A minibinder against a PKD domain-containing protein from Runella

The starting design was a 66-residue minibinder that laid two helices against strands and loops of its target, a PKD domain-containing protein from Runella. Both the structures and the verdicts on whether a change strengthened, weakened or preserved binding came from computation, not measurement.

Target sequence: MERGRTDTLRGIYKLLILWGLVLLMGCETFQKVDFQEERCRQAPAGTIAAAKGENLRWEFSLTGISNTVETEPIRVVWTIEGKAFAAQRVSYQFDKRGEQKITVVLTNRCLMQTTRETTITVN

Starting binder: MTKAEVEEYVWNPPDDPRNRELAAIVYRGYMMGDFAEARRKVIEYGREVGDEELARKYLELLEILQ

This is the structural model for those sequences.
Amino acid sequence: MERGRTDTLRGIYKLLILWGLVLLMGCETFQKVDFQEERCRQAPAGTIAAAKGENLRWEFSLTGISNTVETEPIRVVWTIEGKAFAAQRVSYQFDKRGEQKITVVLTNRCLMQTTRETTITVN
Amino acid sequence: MTKAEVEEYVWNPPDDPRNRELAAIVYRGYMMGDFAEARRKVIEYGREVGDEELARKYLELLEILQ
Repeated sequence: MERGRTDTLRGIYKLLILWGLVLLMGCETFQKVDFQEERCRQAPAGTIAAAKGENLRWEFSLTGISNTVETEPIRVVWTIEGKAFAAQRVSYQFDKRGEQKITVVLTNRCLMQTTRETTITVN
Repeated sequence: MTKAEVEEYVWNPPDDPRNRELAAIVYRGYMMGDFAEARRKVIEYGREVGDEELARKYLELLEILQ
């Protein structure tokens, strides 16, 4: 039918209007999503603080912790001699002297993670 | 509930403002080892929002984590 060509011009005009509406709706939707996810856009950050105690005992903690929202909790898990510890501060008694690799993983509620590592010499 | 189950529950609580806030208070206390402060904050929040029954639930969860 020849009516399709006339409808094509109207279709082009309606498509341009629809494109404008999609851009406006998409922009608004995009802004809402980014705002709601703002709390979790950045992985948590922190610095390992390691302090030697007595008799092969060491204390590990995080300093300078930053999160997108300070009141939001972070999950902190240390790995020391293959053992896992869920705490921001850990006091650990080493079994042997020598170099020991310490790993900590910080996770926010959006599952964004940061891994920090350090090597100490246990004397 | 076991300690591991409580930890996961307060990490991923029901998605409403009161559960999220109470769970955050409990989880921070757990991570820091500041259980007395966490208990005080849970009680105060429950009074503030008028939901002391929900606060009592989170006090029980905090006790299991301790």

On the binder's first helix, E8 formed a salt bridge with target R75, V10 and W11 made backbone hydrogen bonds to target R109, and W11 packed against target P73 to R75 and T107 to R109. On the second, R20 paired with target E72, while A24, Y27 and R28 gathered around target P73. Further along, binder M31 and M32 met the target's A86 to R89 stretch.

The first variant, E to R at position 7 with R to W at position 28, was predicted to be damaging. Binder E7 had only grazed target R75 and A86, while R28 had lain against target T71 and P73. No reliable pose emerged, so I could only suspect repulsion from target R75 or a poorly fitting indole.

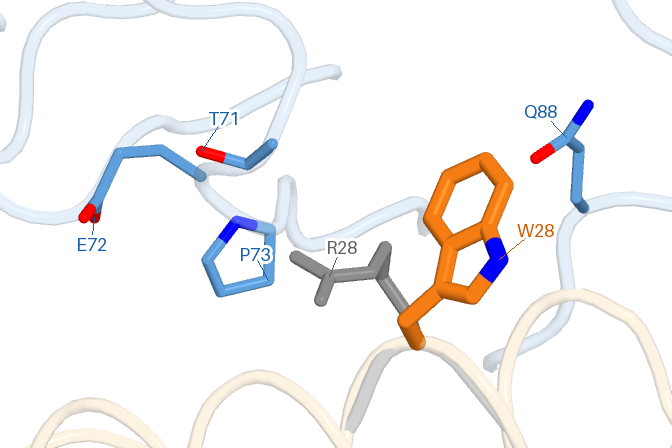
R to W at position 28, overlaid on the earlier pose near target T71, E72 and P73, with the old side chain gray, the new one orange and target residues blue. The close-ups each come from a single predicted structure, whose polar contacts are dashed; only those that persist from model to model count as bonds in the text.

Swapping E to D at position 8 and M to F at position 31 was expected to reduce affinity. The binding mode became uncertain. A shorter acid may have struggled to reach target R75, and a rigid ring may not have suited methionine's place against target V76, A86 and A87.

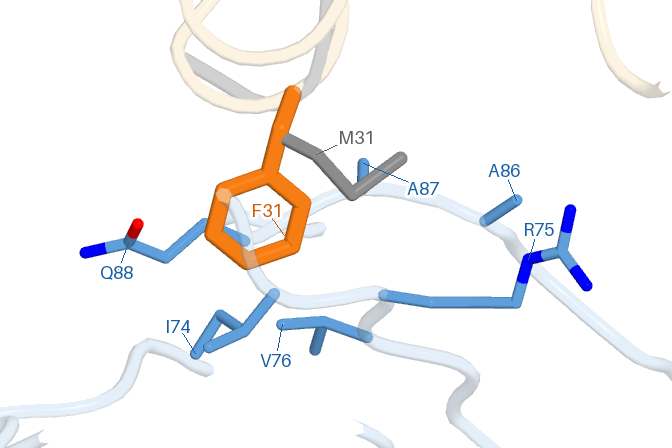
M to F at position 31, overlaid on the earlier pose near target V76, A86 and A87.

R to E at position 20 with Y to D at position 30 was inferior by the score, and left no dependable pose. Binder R20 had sat near target R39 and R109, but reversing its charge would turn the salt bridge with target E72 into a repulsion. Binder Y30 had merely brushed target A86.

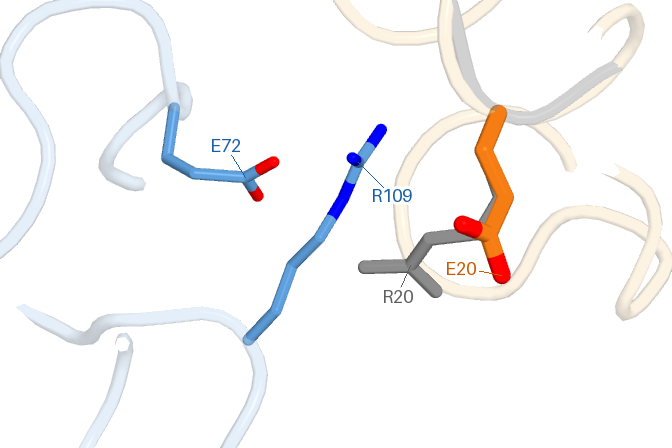
R to E at position 20, overlaid on the earlier pose near target E72 and R109.

Pairing R to E at position 20 with A to P at position 24 was predicted to destabilize the complex. Besides the charge reversal, proline could have distorted the second helix where alanine met target P73, though the model was too uncertain to show it.

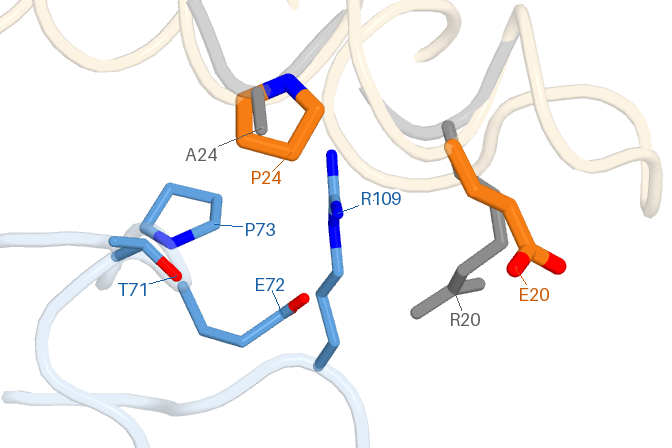
R to E at position 20 and A to P at position 24, overlaid on the earlier pose near target E72, P73 and R109.

E to Q at position 7 with A to Q at position 24 was expected to lower affinity. The first swap removed a charge near target R75, and the second lengthened a small side chain against target P73. Crowding was plausible, but there was no trustworthy pose to check.

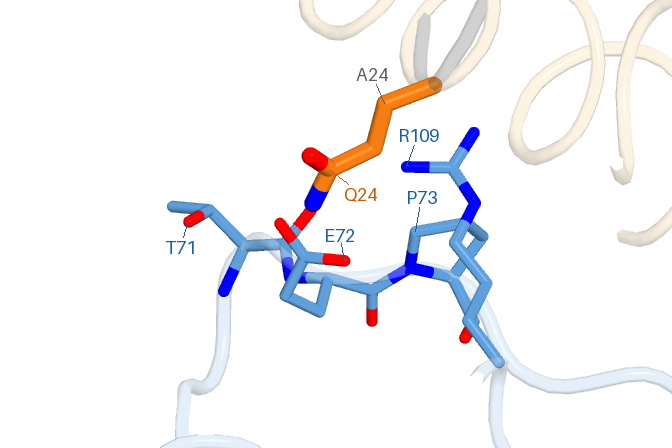
A to Q at position 24, overlaid on the earlier pose near target E72 and P73.

E to D at position 7 with D to Y at position 15 was predicted to be advantageous, and became the current lead. Binder D7 made a salt bridge with target R75. In the binder's loop, where aspartate had held no steady contact, Y15 packed against target T29 and K32. Either gain might have outweighed the loss of binder R20's bridge to target E72.

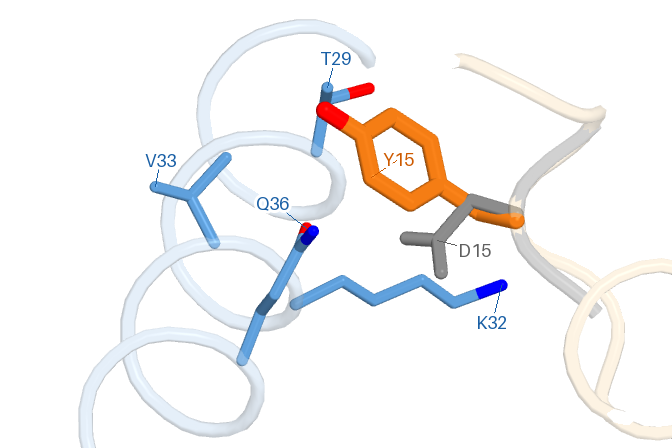
D to Y at position 15 near target T29 and K32, with the old binder overlaid on the new pose.

A variant carrying E to L at position 8 and E to Q at position 21 was far inferior by the score. These glutamates had formed salt bridges with target R75 and R39, respectively. Neutralizing both probably explained why no convincing pose remained.

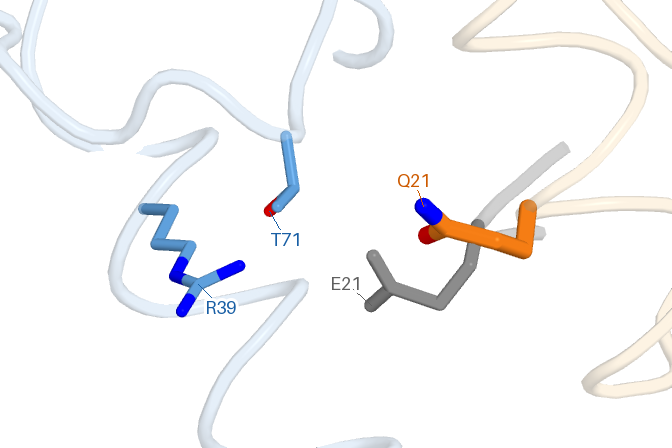
E to Q at position 21 near target R39 and T71.

Y to D at position 15 with M to E at position 32 was predicted to be damaging. The restored aspartate gave up the contacts with target T29 and K32, and glutamate scarcely reached target Q88, where methionine had packed. Binder E21 also lost target R39, and binder R28 lost target T71 and P73, suggesting a wider loosening.

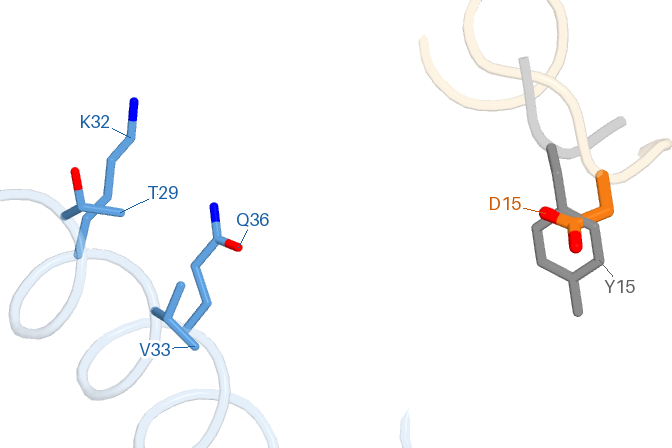
Y to D at position 15 near target T29 and K32.

A to G at position 23 with M to W at position 32 was expected to enhance affinity greatly, and took over as the current lead. Position 23 only skimmed target R109 before and after. Tryptophan kept the packing on target Q88 and added target I65, though methionine's backbone hydrogen bond to target R89 went. The broader hydrophobic contact seemed the likelier cause, but the swaps were never separated.

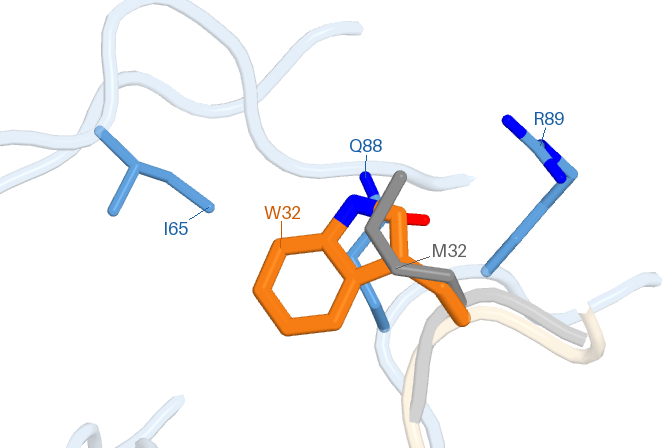
M to W at position 32 near target I65, Q88 and R89.

With V to A at position 10 and Y to H at position 27, the complex was predicted to be strongly destabilized. Binder V10 had made a backbone hydrogen bond to target R109, and Y27 had packed on target P73 and R75, hydrogen bonding to the latter. Both side chains shrank, but without a credible pose I could blame neither.

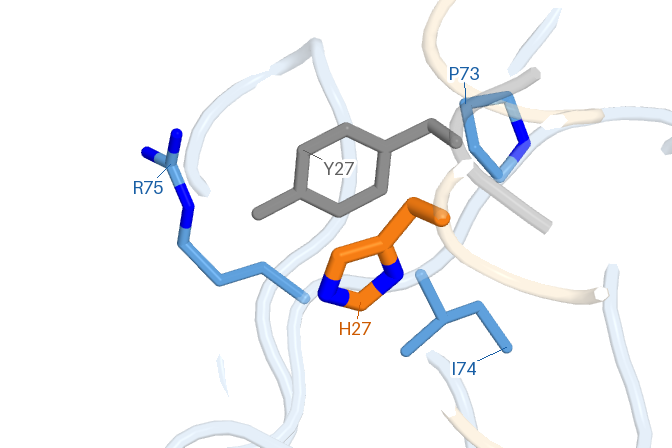
Y to H at position 27, overlaid on the earlier pose near target P73 and R75.

R to S at position 20 with A to W at position 24 was predicted to be severely damaging, and no clear binding mode survived. Binder R20 had by now made a backbone hydrogen bond to target R109. Serine gave up arginine's reach, while tryptophan probably overfilled alanine's space against target P73.

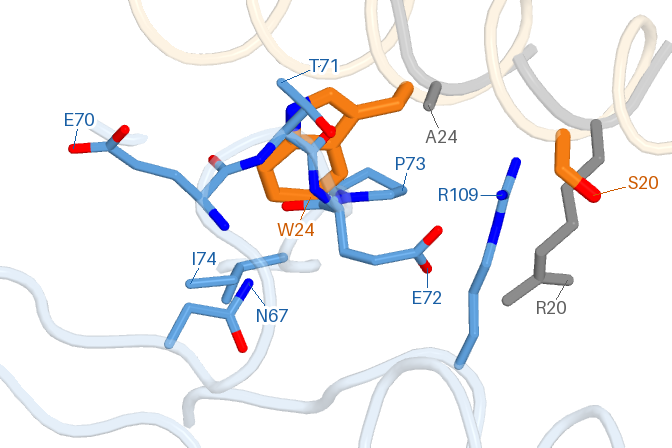
R to S at position 20 and A to W at position 24, overlaid on the earlier pose near target E72, P73 and R109.

D to E at position 7 with V to A at position 10 was predicted to be tolerated, and the current lead stayed. Binder E7 lost the salt bridge with target R75, while binder R20 gained packing on target Q36. Alanine kept the hydrogen bond to target R109, as one might expect of a backbone interaction.

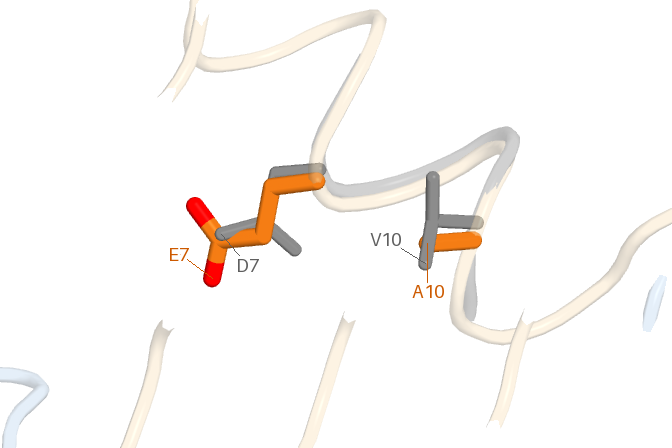
V to A at position 10 and D to E at position 7, with the old binder overlaid on the new pose and no target residue close enough to draw.

D to E at position 7 with Y to H at position 27 was superior by the score, and became the current lead. This time glutamate kept the bridge to target R75. Histidine still packed on target P73 and R75 but lacked tyrosine's hydrogen bond, and binder M31 lost contact with target R75 and A86. The contacts did not explain the gain, or why H27 had fared so badly alongside D7 and A10.

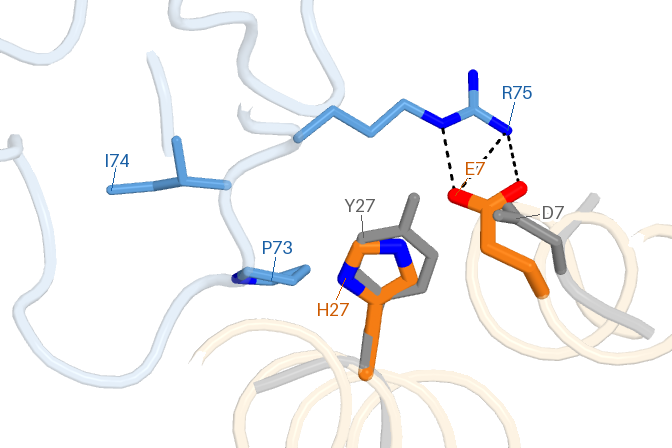
Y to H at position 27 and D to E at position 7 near target P73, I74 and R75.

V to L at position 10 with R to M at position 28 was expected to reduce affinity sharply. The pose became unreliable. Binder R28 had hydrogen bonded to the backbone of target E70 and E72, which methionine's side chain cannot do, though a bulkier residue near target R109 may also have mattered.

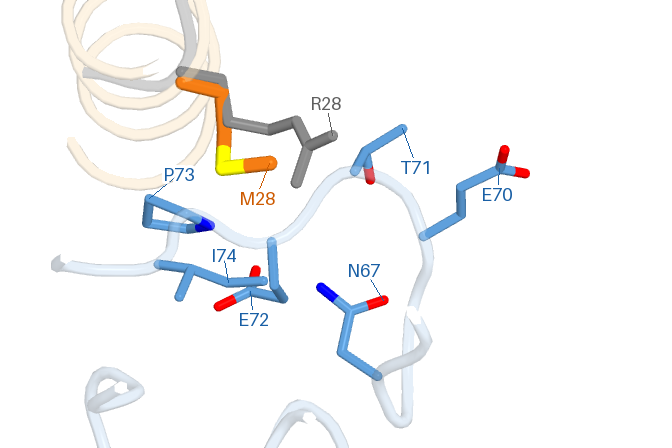
R to M at position 28, overlaid on the earlier pose near target E70, T71 and E72.

E to Y at position 8 with M to L at position 31 was much inferior by the score, with no well-defined placement. Tyrosine could not keep the salt bridge to target R75. Branched leucine may also have fitted poorly against target V76 and A87, disturbing the backbone hydrogen bond to target Q88.

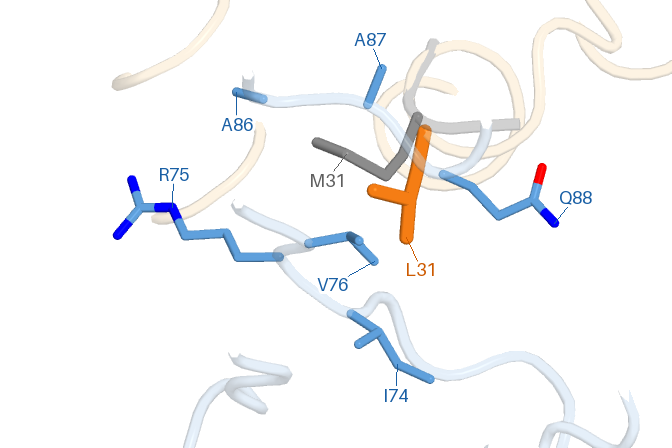
M to L at position 31, overlaid on the earlier pose near target V76, A87 and Q88.

P to F at position 13 with R to A at position 20 was predicted to destabilize the complex substantially. Binder P13 had hardly met target R109, but may have shaped its own loop. Alanine presumably surrendered arginine's packing on target Q36 and R109, although the pose was too doubtful to tell.

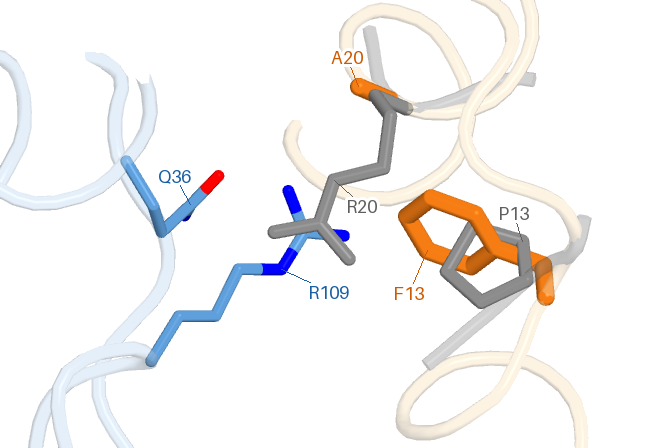
R to A at position 20 and P to F at position 13, overlaid on the earlier pose near target Q36 and R109.

E to Y at position 7 with G to W at position 23 was predicted to be highly damaging, and gave no secure pose. The first swap removed an acid from target R75. The second put a large ring where glycine had just skirted target R109, perhaps crowding the interface or the binder's own helices.

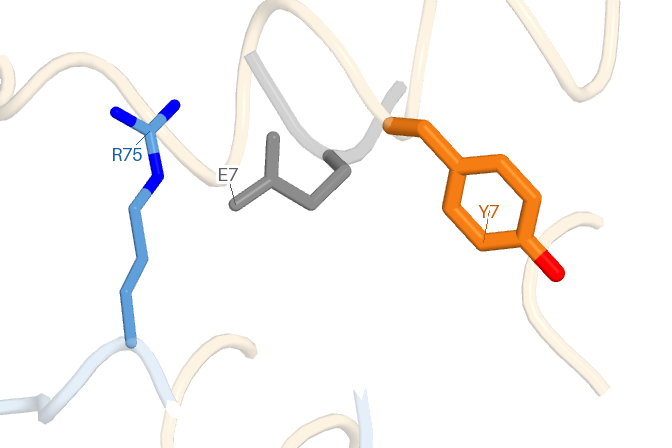
E to Y at position 7, overlaid on the earlier pose near target R75.

The best design overall was therefore the lead that introduced H27. It differed from the start by Y15, G23, H27 and W32, with position 7 back at glutamate. It was far superior by the score and had a confidently predicted interface, although Y15 no longer appeared among its contacts.

Final binder: MTKAEVEEYVWNPPYDPRNRELGAIVHRGYMWGDFAEARRKVIEYGREVGDEELARKYLELLEILQ

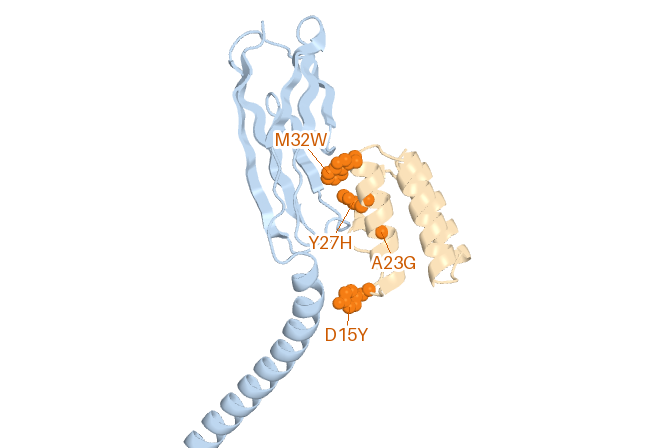
The final complex, with the target pale blue, the binder pale orange and side chains that differ from the start as orange spheres.

Since swaps always came in pairs, the lessons for single positions remained inferences. The predictions favored acids at binder positions 7 and 8 for target R75, and at 21 for target R39. They favored arginine at 20, despite the nearby like charge of target R109, and at 28, for the backbone of target E70 and E72. Around target P73 they favored a small residue at 24, a ring at 27 and the never-varied W11, while position 10 bonded through its backbone and could take valine or, in one setting, alanine. Flexible methionine suited position 31, and a large aromatic suited 32, against target I65, I74 and Q88. The changes to avoid, by these predictions, were removing the acids, replacing either arginine or M31, adding bulk at 23 or 24, and putting an acid at 32.